# Side chain by side chain: a minibinder for a small bacterial domain

The target was a bacterial gamma-butyrobetaine hydroxylase-like N-terminal domain-containing protein: MPLMPQKLDFINPFDFKILWNDSHESVYHSRNVRLECPCAKCVNEFTREKMLDPDSIAMDVHPIKLDYVGRYALLIKWSDSHDTGYYTFDHLRTLCECEHCKKPA

The starting design was an 83-residue minibinder: SARELKRRHFAEVKKRLGVDFSEKEKRRIFYAGYYEMMNYQAKRPSEYDKDSPKSRLSDEEFYRIFAKFILKQAKKELRKRNQ

Here is the predicted structure of the unmutated complex.
């Protein structure tokens, strides 16, 4: 069964949760999700190097518009007007900040 | 931008209600409406369970829905002034 969100809740403008269809609950800080934007403006599609300067991203960056794309991704338009980031659900799952997933490698 | 969006919303509020709010009041109104709008948008996964998701909200529909939430919160703030 493909990974799908069952529920997405904003705790506040800067933190949100996703309950996945495997019953895992992910927690996210919005700025961290912005910093991991996978689009071609933020990541070189050939080298996979991050092109995004973290210091250029405001500490209070937050989502403004959300769209579900097909059955596989979330498109987020950000408060800094960045709107090219398609976050696949698989990618969002790798970004989970819950206590179990948050541990350093 | 979020700043431009906020300015546009409060121009519409002034047009509809005839009230200029203080910056402190605008912050309260905007964040309350923002919270409603984010949770509205977050609930839409059930609409995609039909295997035929429509389109994303158009910019016009997005603004219109957000404006409803902002107006609701602005009316609530105005009633507090009048009590």
């Amino acid at each position: 069964m493909p990974l799908m969100p069952q529920k997405l809740d904003f705790i506040n403008p800067f933190d949100f949760k996703i309950l996945w269809n495997d019953s895992h609950e992910s927690v996210y800080h919005s700025r961290n999700v912005r910093l991991e934007c996978p689009c071609a403006k933020c990541v070189n599609e050939f080298t996979r190097e991050k092109m995004l300067d973290p210091d250029s991203i405001a500490m209070d960056v937050h989502p403004i518009k959300l769209d579900y794309v097909g059955r596989y991704a979330l498109l987020i338009k950000w408060s800094d007007s960045h709107d090219t980031g398609y976050y696949t659900f698989d990618h969002l799952r790798t970004l989970c900040e819950c206590e179990h997933c948050k541990k350093p490698a | 931008s979020a700043r431009e969006l906020k300015r546009r919303h409060f121009a519409e509020v002034k047009k509809r209600l005839g009230v200029d709010f203080s910056e402190k009041e605008k912050r309260r109104i905007f964040y309350a409406g923002y919270y409603e709008m984010m949770n509205y948008q977050a609930k839409r996964p059930s609409e995609y369970d039909k295997d035929s998701p429509k389109s994303r909200l158009s910019d016009e529909e997005f603004y219109r829905i957000f404006a409803k939430f902002i107006l609701k919160q602005a009316k609530k703030e105005l009633r507090k002034r009048n009590q």

The site spanned the target's strands at Gln6 to Asn12 and Ile64 to Tyr68, along with loop residues such as Pro13, His62 and Ser79. The binder laid its second helix across this surface, flanked by its N-terminus, the loop after helix 2 and the start of helix 3. All structures and binding effects described here were computed, and none were measured.

## Mutant 1

Valine in place of Leu5, arginine in place of Ala42, threonine in place of Asp49 and valine in place of Leu57 made the binder far less likely to bind, by the model. No reliable pose emerged. Binder Ala42 had rested against target Leu8, where a long, charged arginine may not have fitted, although any of the mutations could have contributed. The starting sequence remained the working design.

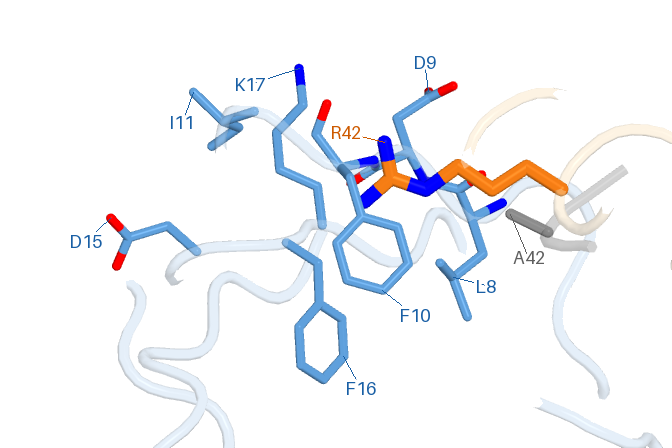
Arginine in place of binder Ala42, laid onto the earlier pose near target Leu8, Asp9 and Phe10, with the old side chain gray, the new one orange and target residues blue. Throughout, dashed lines are the polar contacts of just the one model drawn; some don't hold up in repeat predictions, and the text doesn't count them.

## Mutant 2

With tyrosine in place of Ala42 and phenylalanine in place of Arg56, the binder ranked far lower, and both mutations were dropped. The alanine had touched target Leu8, and the loop arginine had leaned on target Asp67. The mutant could not be placed with confidence, so crowding at binder position 42 was again only a suspicion.

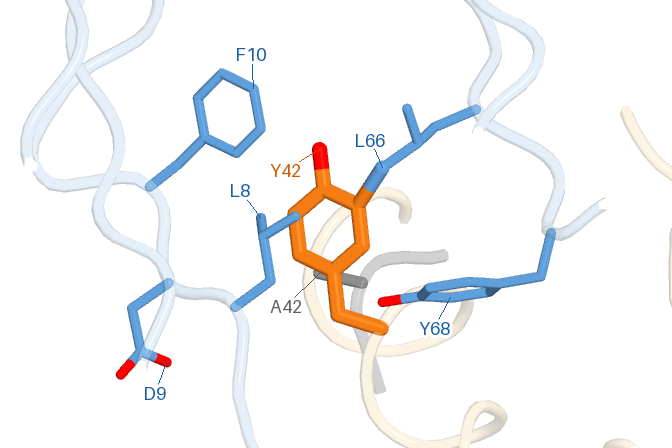
Tyrosine in place of binder Ala42, with target Leu8, Phe10, Leu66 and Tyr68.

## Mutant 3

Tyrosine in place of Phe30, on helix 2, increased predicted affinity and entered the working design. The phenylalanine had made no lasting contact with the target, and the tyrosine, which adds only a hydroxyl, merely grazed target Ile64. The contacts did not explain the gain.

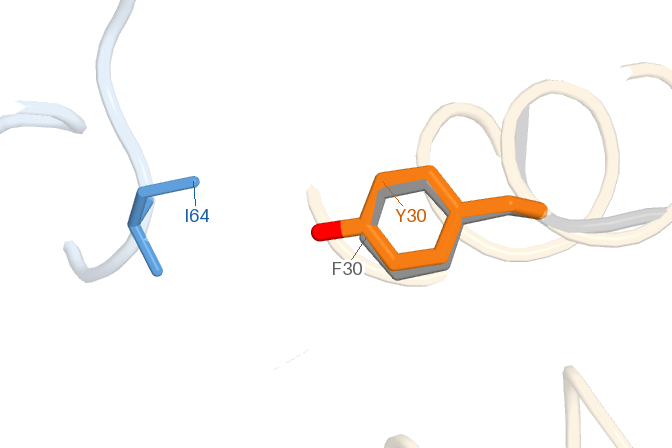
Tyrosine in place of binder Phe30, with target Ile64.

## Mutant 4

Leucine in place of Pro45 and isoleucine in place of Ser46 together ranked higher, and both were kept. Near the end of helix 2, the proline had touched only target Tyr68, whereas leucine also reached target Leu66 and Asp67. The serine had lacked a steady partner, while isoleucine lay along the target from Pro5 to Leu8.

Broader nonpolar packing, perhaps helped by removing a proline from a helix, seemed to outweigh the losses: binder Gln41 stopped packing against target Lys65, and binder Ala42 lost its backbone hydrogen bond to target Tyr68. Neither mutation could take sole credit.

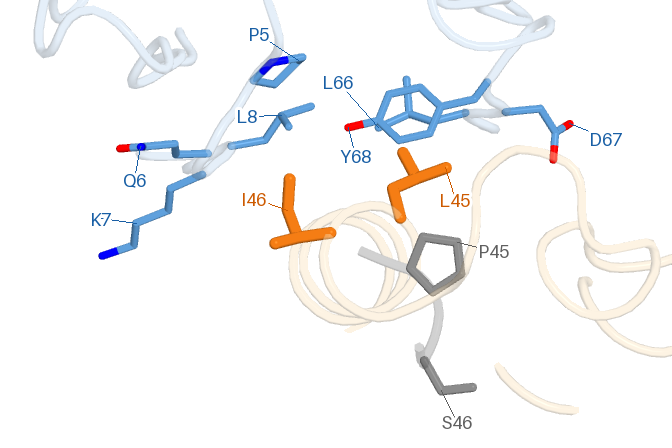
Leucine in place of binder Pro45 and isoleucine in place of Ser46, with the old binder laid onto the new pose beside target Pro5 to Leu8 and Leu66 to Tyr68.

## Mutant 5

Valine in place of Tyr34 made the design more likely to bind, by the model, and was carried forward. From helix 2, the tyrosine had touched target Pro13, His62, Pro63 and Ile64 and hydrogen-bonded to the backbone of that Pro63. Valine retained only target His62.

Its neighbours gained, however. Binder Tyr30 now packed against and hydrogen-bonded to target His62, and binder Tyr31 reached target Phe14. Farther along, binder Ala42 lost target Phe10 and binder Ile46 lost target Leu8. A compact side chain may have let the helix settle more favorably against the target's loops.

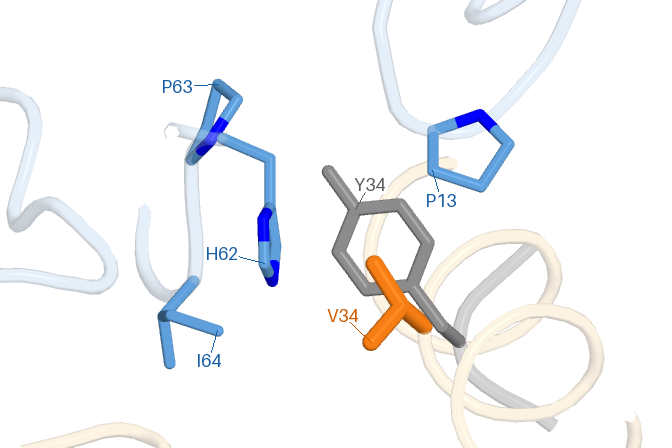
Valine in place of binder Tyr34, with target Pro13, His62, Pro63 and Ile64.

## Mutant 6

Asparagine in place of both Tyr31 and Ile46 decreased predicted affinity, so the working design stood. Binder Tyr31 had covered target Pro13, Phe14 and His62 and hydrogen-bonded to target Asp60, while its replacement scarcely reached the proline. Binder Asn46 kept target Lys7 and bonded to the backbone of target Leu8, but gave up target Pro5 and Gln6.

Binder Tyr30 also let go of target His62. New hydrogen bonds from binder Tyr35 and Lys50 apparently could not repay the packing lost to these small polar side chains.

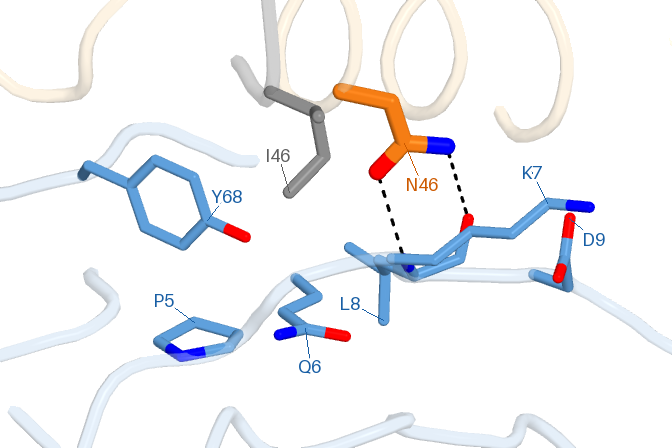
Asparagine in place of binder Ile46, with target Pro5 to Asp9 and Tyr68.

## Mutant 7

Glutamine in place of Tyr30 and tyrosine in place of Phe62 left the ranking about the same, and neither was adopted. Binder position 30 lost its hold on target His62. On helix 3, the new tyrosine stayed against target Lys65 but traded packing on target Ile64 for a hydrogen bond to that residue's backbone. The effects may have cancelled, or both may have been small.

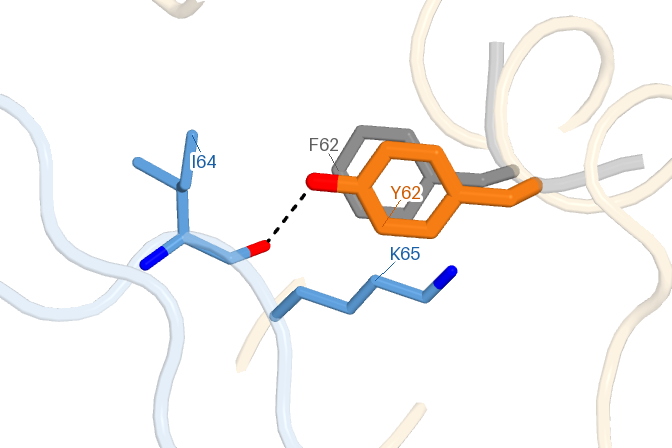
Tyrosine in place of binder Phe62, with target Ile64 and Lys65.

## Mutant 8

This mutant carried valine in place of Ile29, arginine in place of Lys43, glycine in place of Asp49 and proline in place of Lys50. It ranked higher and became the working design.

Binder positions 29 and 43, on helix 2, had no stable target contact before or after. In the following loop, glycine brushed target Tyr68, while proline kept the lysine's contacts with target Met4 and Tyr68 and added target Arg71. Binder Leu45 gained a backbone hydrogen bond to target Tyr68, and binder Ser55 packed against the same residue. Binder Arg27 formed a salt bridge with target Asp60, while binder Arg56 left target Asp67.

Glycine permits unusual backbone turns and proline restricts motion, so the pair may have shaped the loop around target Tyr68. No mutation was tested alone.

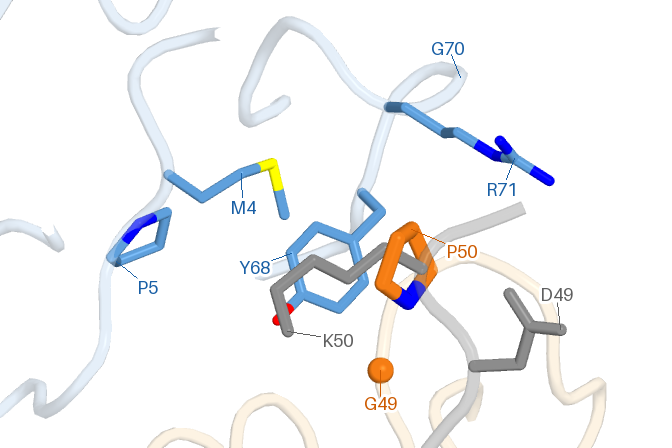
Glycine in place of binder Asp49 and proline in place of Lys50, with target Met4, Tyr68 and Arg71.

## Mutant 9

Arginine in place of Val34, leucine in place of Met38, tyrosine in place of Ala42 and glutamate in place of Asp51 sharply decreased predicted affinity. The mutant gave no dependable pose and was set aside.

In the working design, binder Val34, Met38 and Ala42 lined one face of helix 2, with the methionine nestled among target Phe10, Pro63, Ile64 and Leu66. Reshaping that face probably spoiled the fit. As in mutants 1 and 2, a large residue had replaced the alanine, but not in isolation.

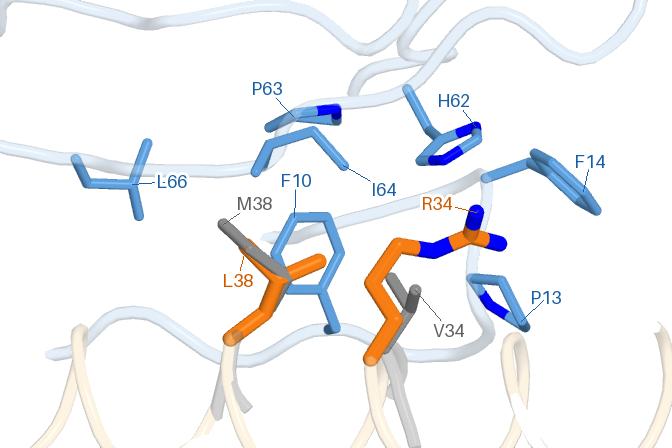
Leucine in place of binder Met38 and arginine in place of Val34, with target Phe10, His62, Pro63, Ile64 and Leu66.

## Mutant 10

With serine in place of Ala2 and glutamate in place of Asp51, the design was about as likely to bind, by the model, and neither mutation was kept. At the start of helix 1, serine still touched target Ser79, with a side-chain hydrogen bond replacing the one between backbones. In the loop, the longer glutamate preserved the salt bridge to target Arg71 and added packing there. Both appeared to do much the same job as before.

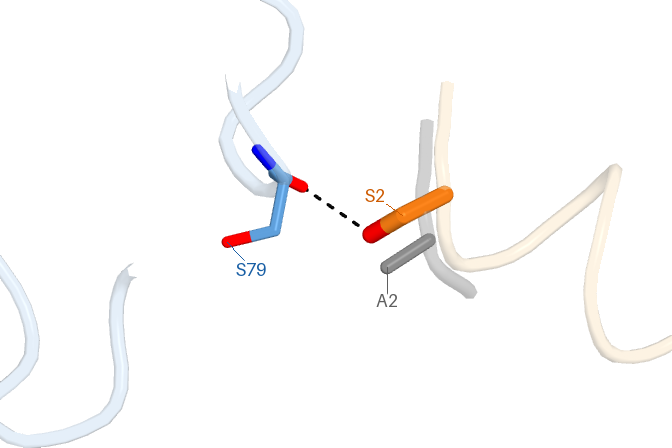
Serine in place of binder Ala2, with target Ser79.

## Mutant 11

Leucine in place of Tyr31, valine in place of Met38, tryptophan in place of Asn39 and glutamine in place of Phe62 ranked lower as a set and were discarded. The leucine lost target Asp60 and His62, and the shorter valine no longer reached target Pro63 or Leu66. Binder Asn39 had hydrogen-bonded to the backbone of target Phe10, whereas tryptophan only skimmed that strand.

The glutamine bonded to the backbone of target Ile64, and binder Tyr35 to that of target Phe10. Thinner contact along helix 2 plausibly outweighed these additions, though the cost could not be assigned to one mutation.

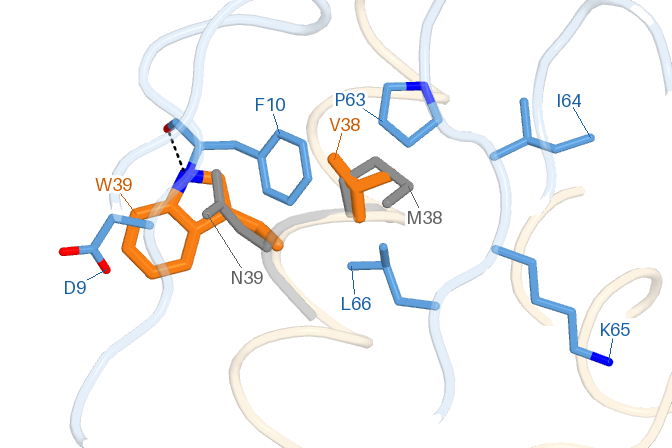
Valine in place of binder Met38 and tryptophan in place of Asn39, with target Asp9, Phe10 and Pro63 to Leu66.

## Mutant 12

When phenylalanine went in place of both Ser1 and Tyr31, predicted affinity decreased, and the working design was unchanged. The terminal serine had hardly touched the target, while its replacement packed against target Ile64 and Ser81. Binder Phe31 kept the ring's packing but had no hydroxyl to bond with target Asp60. That missing bond was a reasonable explanation, although the N-terminal mutation could also have been responsible.

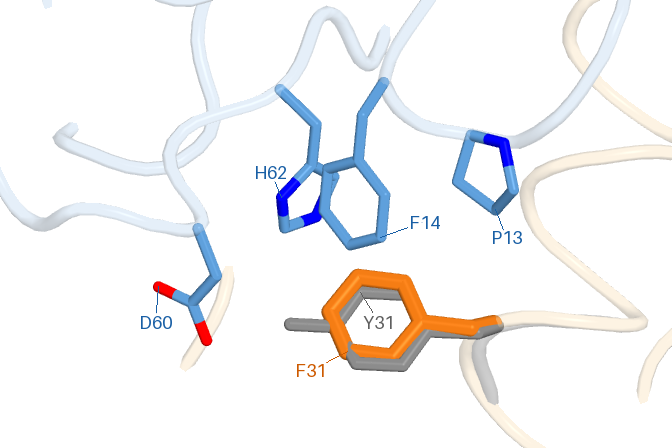
Phenylalanine in place of binder Tyr31, with target Pro13, Phe14, Asp60 and His62.

## Mutant 13

Alanine in place of Tyr30 ranked about level with the working design, which kept its tyrosine. The mutation removed both the packing and the hydrogen bond with target His62, so these seemed dispensable in this background. That agreed with mutant 7 and left the gain in mutant 3 unexplained.

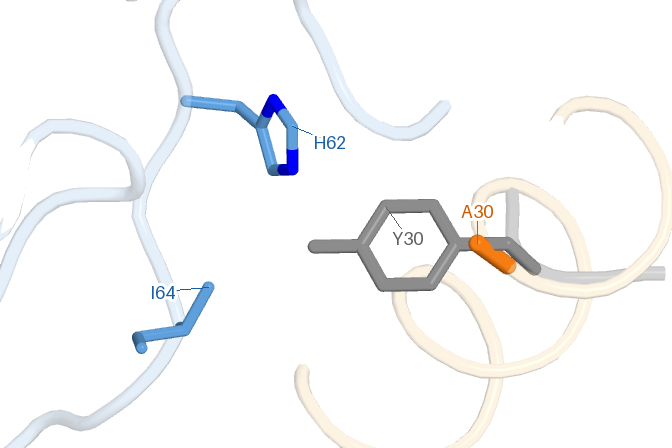
Alanine in place of binder Tyr30, with target His62 and Ile64.

## Mutant 14

Methionine in place of Leu45 left predicted affinity essentially unchanged, and leucine stayed. Both side chains lay against target Leu66, Asp67 and Tyr68, and the binder's backbone hydrogen bond to that tyrosine persisted. Either of these similarly sized nonpolar residues seemed able to cover the patch.

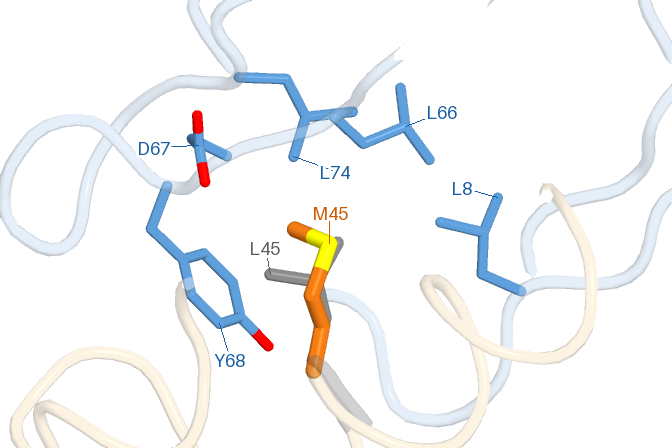
Methionine in place of binder Leu45, with target Leu8, Leu66, Asp67, Tyr68 and Leu74.

## Mutant 15

Glutamate in place of Ala42 made the design far less likely to bind, by the model, and was rejected. The glutamate itself gained contacts, adding target Phe10 and a hydrogen bond to the backbone of target Leu8. But binder Asn39 lost its packing and hydrogen bond with target Phe10, and binder Ile46 lost target Pro5.

Here binder position 42 was changed alone. A larger side chain probably disturbed the seating of the helix, which would also fit the arginine and tyrosine mutants. Placing a charge against nonpolar residues may have added to the cost.

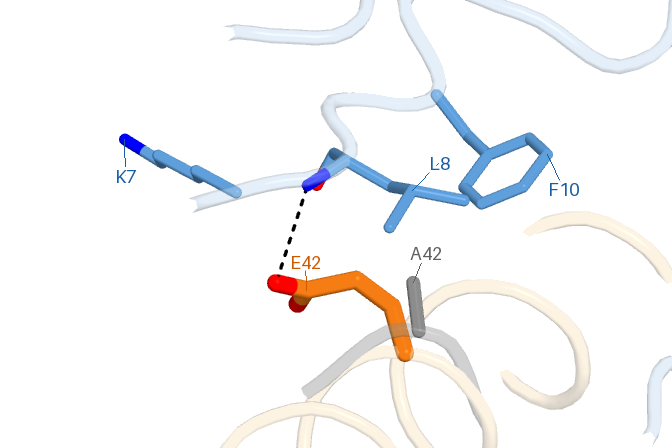
Glutamate in place of binder Ala42, with target Lys7, Leu8 and Phe10.

## Mutant 16

Isoleucine in place of Val34 and glutamate in place of Asp51 produced no clear change in rank and were not retained. Isoleucine kept target His62 and added target Pro13, glutamate again paired with target Arg71, and binder Leu5 picked up target Ile64. These conservative mutations appeared to be tolerated, but their extra contacts brought no predicted benefit.

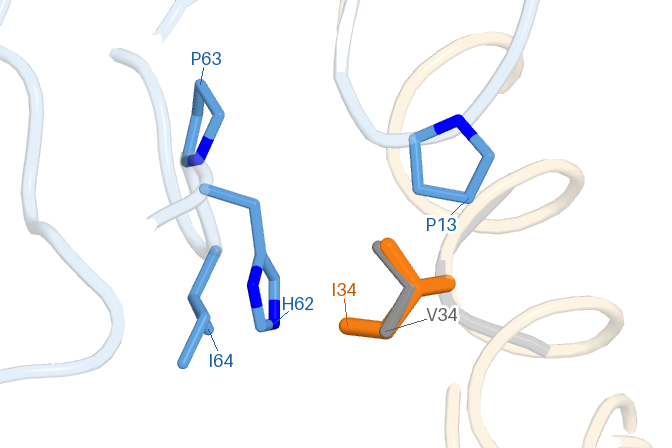
Isoleucine in place of binder Val34, with target Pro13, His62, Pro63 and Ile64.

## What this target wants from a binder

The best design was mutant 8, which ranked far higher than the start: SARELKRRHFAEVKKRLGVDFSEKEKRRVYYAGVYEMMNYQARRLIEYGPDSPKSRLSDEEFYRIFAKFILKQAKKELRKRNQ

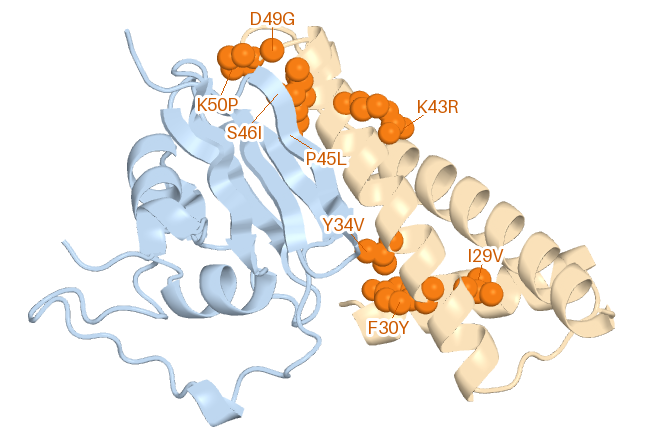
The whole final complex, with the target pale blue, the binder pale orange and side chains that differ from the start as orange spheres.

The predictions favored a closely seated helix 2, above all with a small residue at binder position 42, facing target Leu8. Every mutant that replaced this alanine ranked far lower. At binder position 34, beside target His62, compact valine was preferred to tyrosine, and isoleucine appeared acceptable.

Larger side chains carried the surrounding interface. Binder Tyr31 offered a ring to target Pro13, Phe14 and His62 and a hydroxyl to target Asp60. Binder Met38 supplied a long nonpolar chain between target Phe10 and Leu66, while the amides of binder Asn39 and Gln41 bonded to the target's strand backbones. Nonpolar residues were favored at the helix end, with leucine or methionine at 45 and isoleucine at 46. Most of these preferences came from combined mutations, and binder Gln41 was never varied.

Beyond the helix, the favored binder had Gly49 and Pro50 beside target Tyr68, an acidic residue at 51 for target Arg71, and Asp59 and Phe62 against target Lys65. The predictions argued against bulk or charge at binder position 42 and, less firmly, against trimming binder Tyr31 or Met38 or making position 46 polar. They did not reliably reward extra contacts, especially when neighbouring residues lost theirs.